Engineer: A methionine on a helix of ClpS, the ATP-dependent Clp protease adapter protein from Rhodobacterales, marks our site, with an aspartate, a histidine and a lysine nearby. The binder is a nanobody, numbered sequentially rather than by an antibody scheme.

The target is: MQTTQTNLMTSRLTIRAQNDGSDSDIGDQNGDTALATKPKSKTARPPMYKVMLLNDDYTPMEFVVHVLERFFGIGHSGAIELMLTVHKKGLAVVGVFSHEIAETKVMQVMECARQHEHPLQCTMEKE

The starting design is: EVQLVESGGGLVQAGGSLRLSCVASGIIISDNFMAWYRQPPGNERDWVATIYRDDTIYADSVKGRFTVSRDNAKNTLYLQMNSLEPEDTATYYCWDADNEIWGQGTLVTVSS

Folding the sequences together gives this model.
Amino acid sequence: MQTTQTNLMTSRLTIRAQNDGSDSDIGDQNGDTALATKPKSKTARPPMYKVMLLNDDYTPMEFVVHVLERFFGIGHSGAIELMLTVHKKGLAVVGVFSHEIAETKVMQVMECARQHEHPLQCTMEKE
Amino acid sequence: EVQLVESGGGLVQAGGSLRLSCVASGIIISDNFMAWYRQPPGNERDWVATIYRDDTIYADSVKGRFTVSRDNAKNTLYLQMNSLEPEDTATYYCWDADNEIWGQGTLVTVSS
């Protein structure tokens, strides 16, 4: 379940996305009406973005775990391990998403942190 | 030398209690990110609890039964284990994330 993927309707229009042999794009060879807007001439996938949490000394550990569970759907033990990684390494990648979804995740985390007056920082970077 | 030395393990009946100690030397642990891990016989090391400053968090399997605390005057981390179950049988390790060092471990055996 991907509650943060709000553009599902447009992705099913599926910009046909290139056919040359990519896996899933293939299912509709005859429906590829060749509308000129379809850039499916390659097997390229859309660019993906890493979403990362950054360490700080003040955000409660339970809040970090909660954020990972709530916004990234990570199970409790995985969320603990990621929280520990953030502390040890200064940051951790917590998910990889398309550009729009990554932006939404960053915004959700930052707004949640601000509302609870925590300095937790979340950012994204092209993979 | 920088060391963490665990003690307090032993044999206890199910339902009993133990308190483990982890004494640090060569470093001050008062604000360090510290954790307890355990390794059941024949299994991987599992996370138990973490403390950072005054903040603590616990694995679901021990929540409500185990308490981590720290005595800064003694440079010592504690794990109070209550309502012990046979599944808690393991070697328990103290870990300091800031210095990336492990203790040698102390064995806890819970008999039914």

Analyst: Every structure and outcome here is a computed prediction, untested by experiment. Each trial modifies the best design so far, the baseline, and is compared with it.

Engineer: Does D98W, in the binder's CDR3, make it less effective at binding?

Analyst: Yes, less effective by prediction. D98 hydrogen-bonds to the target's H87, whereas the tryptophan variant has no reliable pose. A bulky indole probably cannot stand in for a small carboxylate there. The starting design remains the baseline.

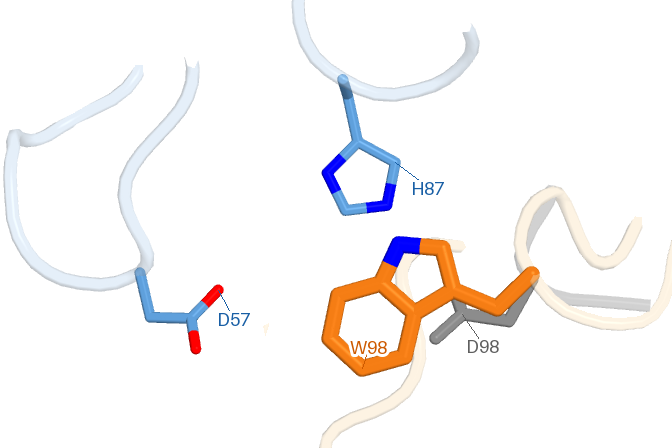
D98W near the target's D57 and H87, with the old side chain gray, the new one orange and target residues blue. These views use one predicted model apiece and draw its polar contacts as dashes; the text follows the consensus of the predictions, so the two can differ.

Engineer: Rate D55R, in CDR2, as positive, negative or null for affinity.

Analyst: Negative, the prediction says. D55 rests against the target's P60 and M61 and hydrogen-bonds to the M61 backbone. With arginine, the binder cannot be placed with confidence. M61 begins a helix, where exposed backbone NH groups tend to welcome an acid, so a positive charge may be a poor match. We drop it.

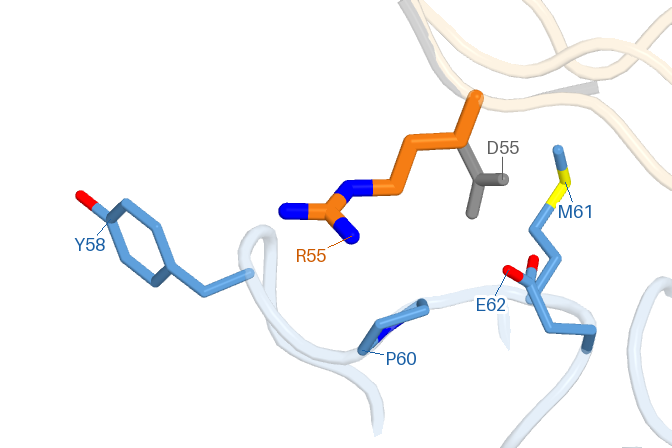
D55R with the target's Y58, P60, M61 and E62.

Engineer: Does A97V, in CDR3, loosen the binder's hold?

Analyst: No, the modelled hold becomes firmer. Alanine touches the target's K88, while valine lies against L84, and the binder's Y52 loses its contact with M61. The larger, branched side chain plausibly gains by meeting a hydrophobic leucine. A97V enters the baseline.

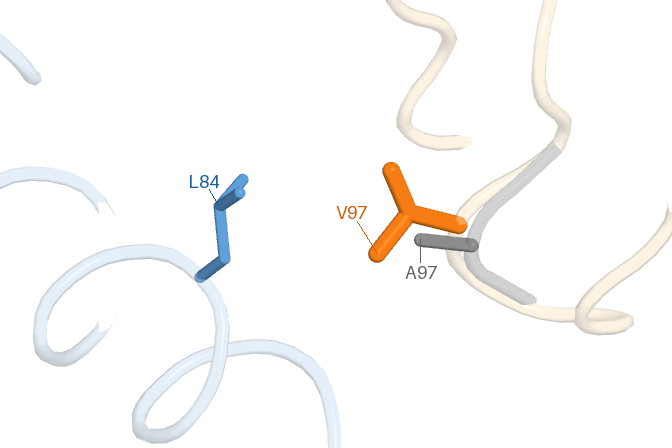
A97V beside the target's L84.

Engineer: Up, down or flat: binding after T50R, D55S and D98K together?

Analyst: Sharply down in the prediction. In the baseline, T50 touches the target's M61, D55 bonds to that residue's backbone, and D98 bonds to H87. The variant has no dependable pose. It removes two acids and adds two long positive side chains, but the blame cannot be divided, and none is kept.

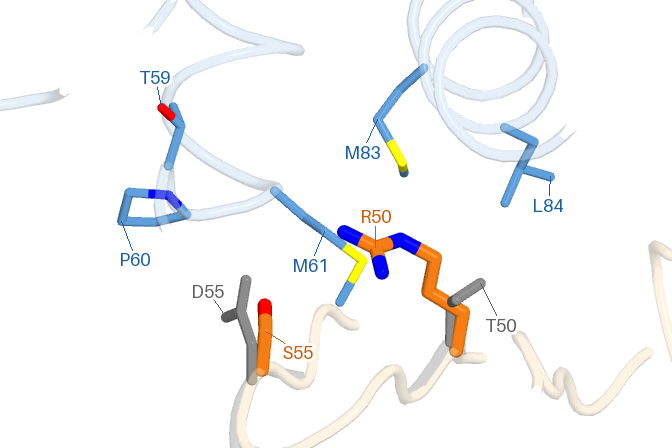
T50R and D55S among the target's T59, P60, M61, M83 and L84.

Engineer: Is the binder less effective with D98A?

Analyst: Yes, it is predicted to be far less effective. Alanine cannot make the aspartate's hydrogen bond to the target's H87, and no convincing complex emerges. Since a small replacement fares badly as well as a large one, the missing polar group is a likelier explanation than crowding alone. D98 stays.

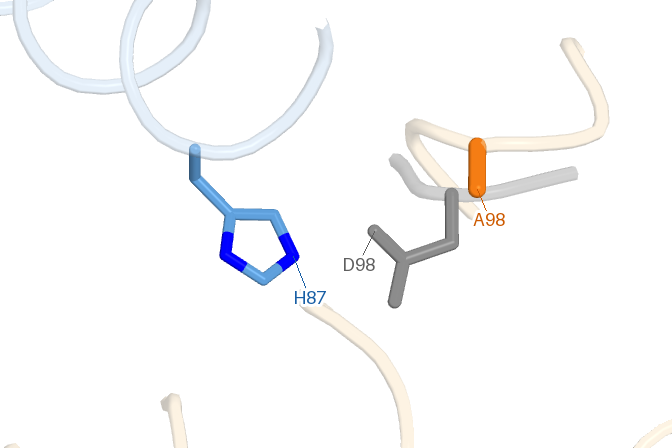
D98A next to the target's H87.

Engineer: How does E100D, in CDR3, rate for affinity?

Analyst: Null, most likely, as computed. In this baseline, E100 lies against the target's K88 and forms a salt bridge with it. The shorter aspartate only grazes K88. Keeping a negative charge nearby may be enough, even without the direct bridge. The baseline retains E100.

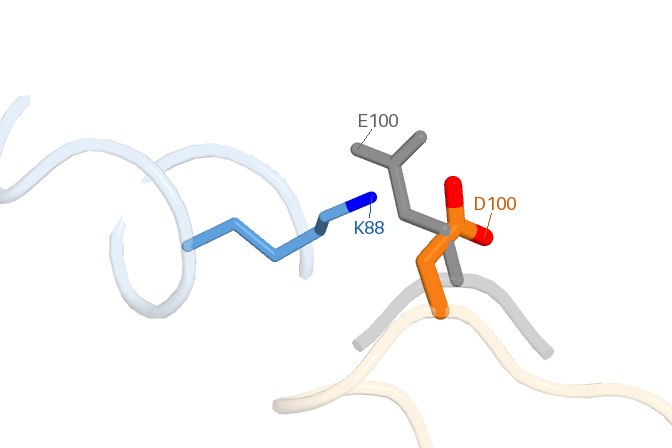
E100D and the target's K88.

Engineer: Does E100W reduce the hold on the target?

Analyst: Yes, the predicted hold is greatly reduced. The glutamate's pairing with the target's K88 gives way to an uncertain pose. Unlike aspartate, tryptophan removes the charge and adds bulk, and either could be responsible. It is discarded.

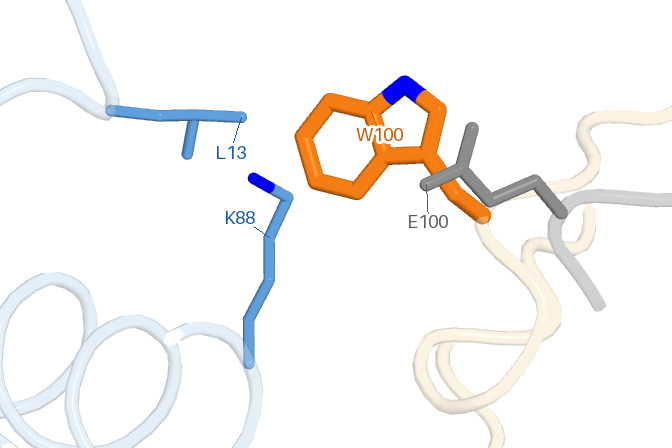
E100W with the target's L13 and K88.

Engineer: Which way does binding go after R53E, in CDR2?

Analyst: Far down, by prediction. R53 contacts the target's D57 and makes a salt bridge to it, while the glutamate variant finds no trustworthy placement. Setting one acid opposite another probably turns attraction into repulsion. R53 remains.

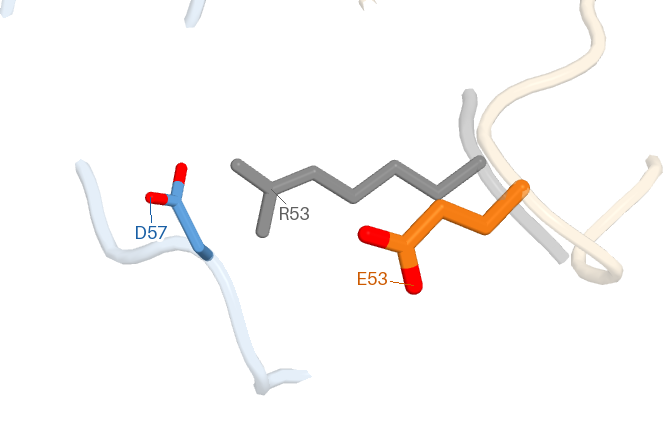
R53E near the target's D57.

Engineer: Do Y52N and T56V in CDR2, combined with D98E, make binding less effective?

Analyst: Yes, much less effective in the model. Beforehand, Y52 hydrogen-bonds to the target's D57 and sits against both D57 and H87, T56 just brushes M61, and D98 bonds to H87. Afterward, the pose is too uncertain to read. Losing the ring or lengthening the acid could each matter, but this trial cannot separate the substitutions. All are dropped.

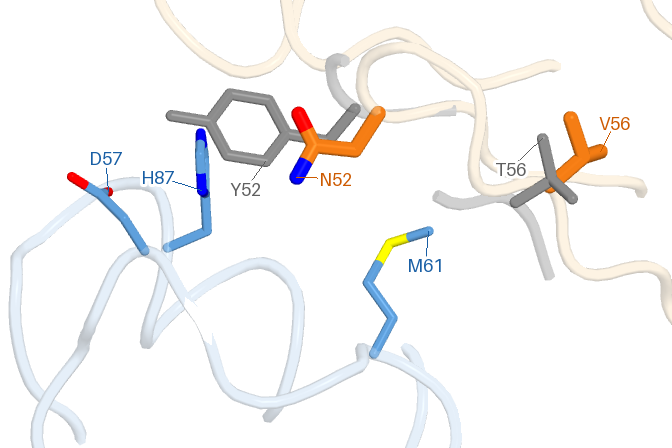
Y52N and T56V with the target's D57, M61 and H87.

Engineer: Rate Y52F, D55E and E100D together for affinity.

Analyst: Positive, on the predictions. F52 gives up the tyrosine's hydrogen bond to the target's D57, but still lies against D57 and H87 and now reaches M61. E55 preserves the aspartate's contacts with P60 and M61 and adds a hydrogen bond to the E62 backbone, despite approaching that residue's negative side chain. D100 keeps the salt bridge to K88 this time.

E100D made no clear difference alone, which suggests the gain comes from CDR2, though neither substitution there is isolated. All three join the baseline.

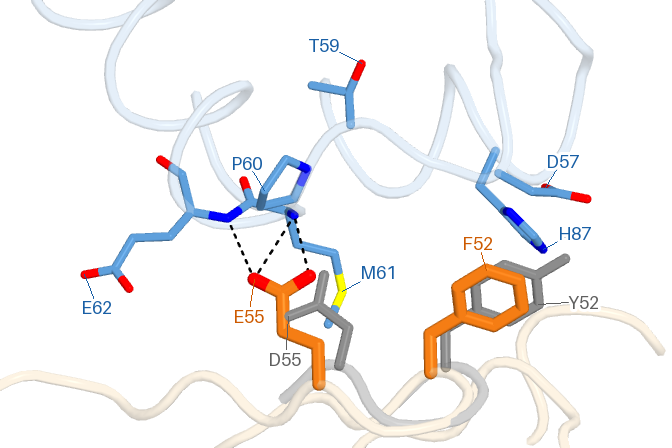
D55E and Y52F amid the target's D57, T59, P60, M61, E62 and H87.

Engineer: Does I57L, in the binder's CDR2, weaken its hold?

Analyst: No, the computed hold is essentially unaffected. Isoleucine and leucine both lean on the target's M61 and E62. They are hydrophobic and equal in size, and this spot seems to accept either branching pattern. The baseline keeps I57.

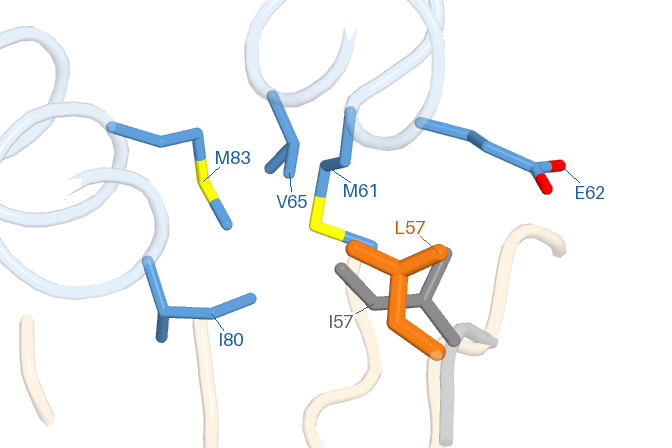
I57L with the target's M61, E62, V65, I80 and M83.

Engineer: Up, down or flat after E55L?

Analyst: Predicted binding goes steeply down. E55 touches the target's P60 and hydrogen-bonds to the backbone of M61 and E62, while the leucine variant has no credible pose. Leucine removes the like-charge approach to E62, but its side chain cannot accept hydrogen bonds. As with arginine earlier, the lost backbone bonding is a plausible cause. E55 stays.

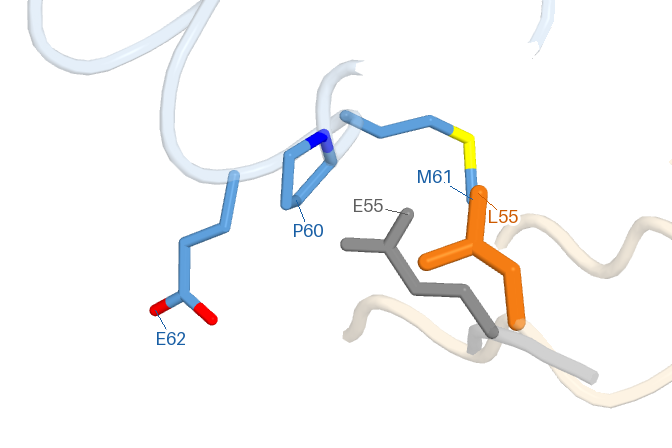
E55L beside the target's P60, M61 and E62.

Engineer: Do R53S, E55V and D100H together leave the binder less effective?

Analyst: Yes, far less effective by prediction. They replace the binder's salt-bridge partners for the target's D57 and K88, along with the acid that bonds to the M61 and E62 backbone. No pose is well supported. Valine may share leucine's problem at position 55, but no single substitution can be blamed. The baseline is unchanged.

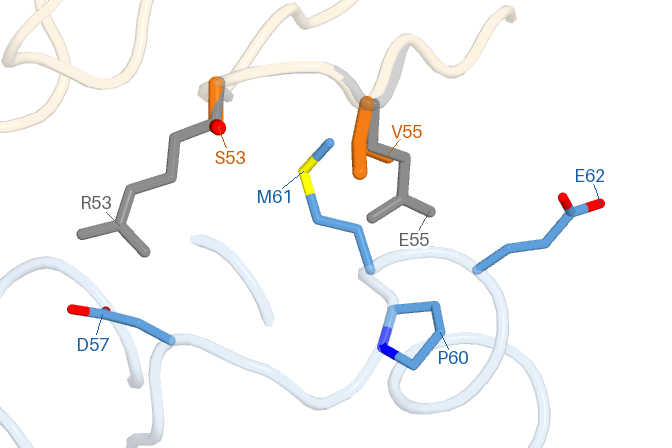
E55V and R53S with the target's D57, P60, M61 and E62.

Engineer: Is F52V positive, negative or null for affinity?

Analyst: Negative, as modelled. Phenylalanine spans the target's D57, M61 and H87, but valine reaches only M61. The binder's R53 also loses its salt bridge to D57, and a new contact between its W95 and the target's K88 evidently does not compensate. The ring seems to fill a space that valine cannot, so F52 is retained.

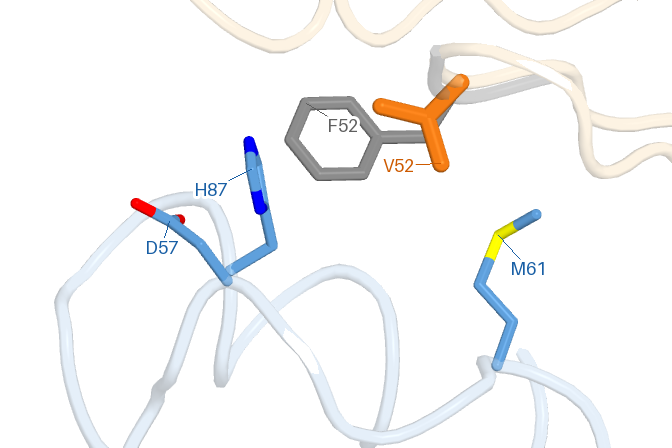
F52V among the target's D57, M61 and H87.

Engineer: Does F33L, in CDR1, reduce the hold?

Analyst: No, the predicted hold becomes much firmer. Phenylalanine touches the target's M61, M83, L84 and H87, and leucine keeps all but M83. Meanwhile, the binder's framework Y37 comes against L84, and D98 adds close contact with H87. A smaller hydrophobic side chain may let its neighbors settle onto the target. F33L goes into the baseline.

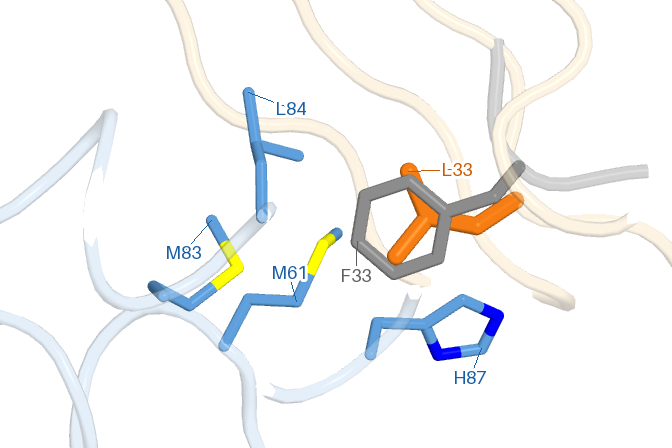
F33L with the target's M61, M83, L84 and H87.

Engineer: And binding after R53H: up, down or flat?

Analyst: Flat, in the prediction. Arginine makes a salt bridge with the target's D57 and a hydrogen bond to its backbone, whereas histidine scarcely reaches it. The contacts do not explain why that costs so little. Taken with R53E, it suggests that avoiding a negative charge matters more than keeping the bridge. R53 stays.

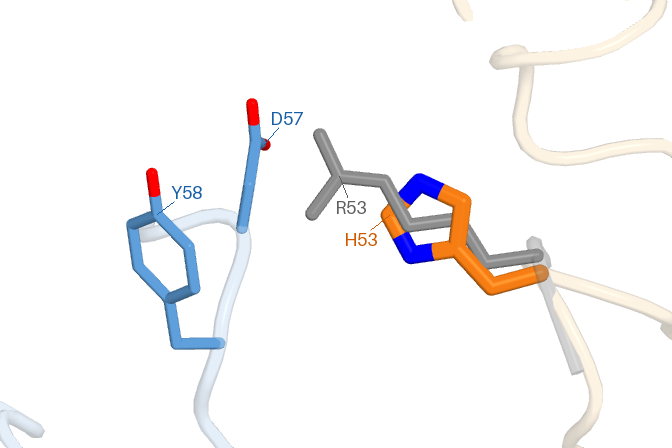
R53H near the target's D57 and Y58.

Engineer: Which design comes out best overall?

Analyst: The one carrying F33L, Y52F, D55E, A97V and E100D. It is predicted to bind far better than the starting design, and its interface is modelled with confidence.

Its sequence is: EVQLVESGGGLVQAGGSLRLSCVASGIIISDNLMAWYRQPPGNERDWVATIFRDETIYADSVKGRFTVSRDNAKNTLYLQMNSLEPEDTATYYCWDVDNDIWGQGTLVTVSS

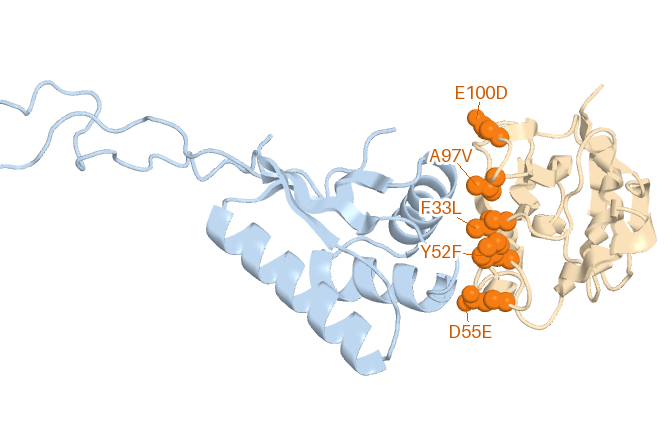
The whole final complex, with the target pale blue, the binder pale orange and the side chains that differ from the start as orange spheres.

Engineer: What does this target want from a binder?

Analyst: The predictions favor a well-fitted hydrophobic center over the target's M61, L84 and H87. On the binder, that means leucine rather than phenylalanine at 33, an aromatic ring at 52, valine rather than alanine at 97, and isoleucine or leucine at 57. In the final model, V97 lies against H87 and K88. The binder's T50 also touches M61, W47 covers I80, W95 meets L84 and K88, and Y37 hydrogen-bonds to E81, though no trial tests those positions individually.

Around that center, the predictions favor acids on the binder: one at 55 for the target's M61 and E62 backbone, aspartate at 98 for H87, and aspartate or glutamate at 100 for K88. Binder position 53, facing the target's D57, accepts arginine or histidine.

They disfavor an acid at 53, arginine or leucine at 55, alanine or tryptophan at 98, tryptophan at 100, and shrinking the ring at 52 to valine.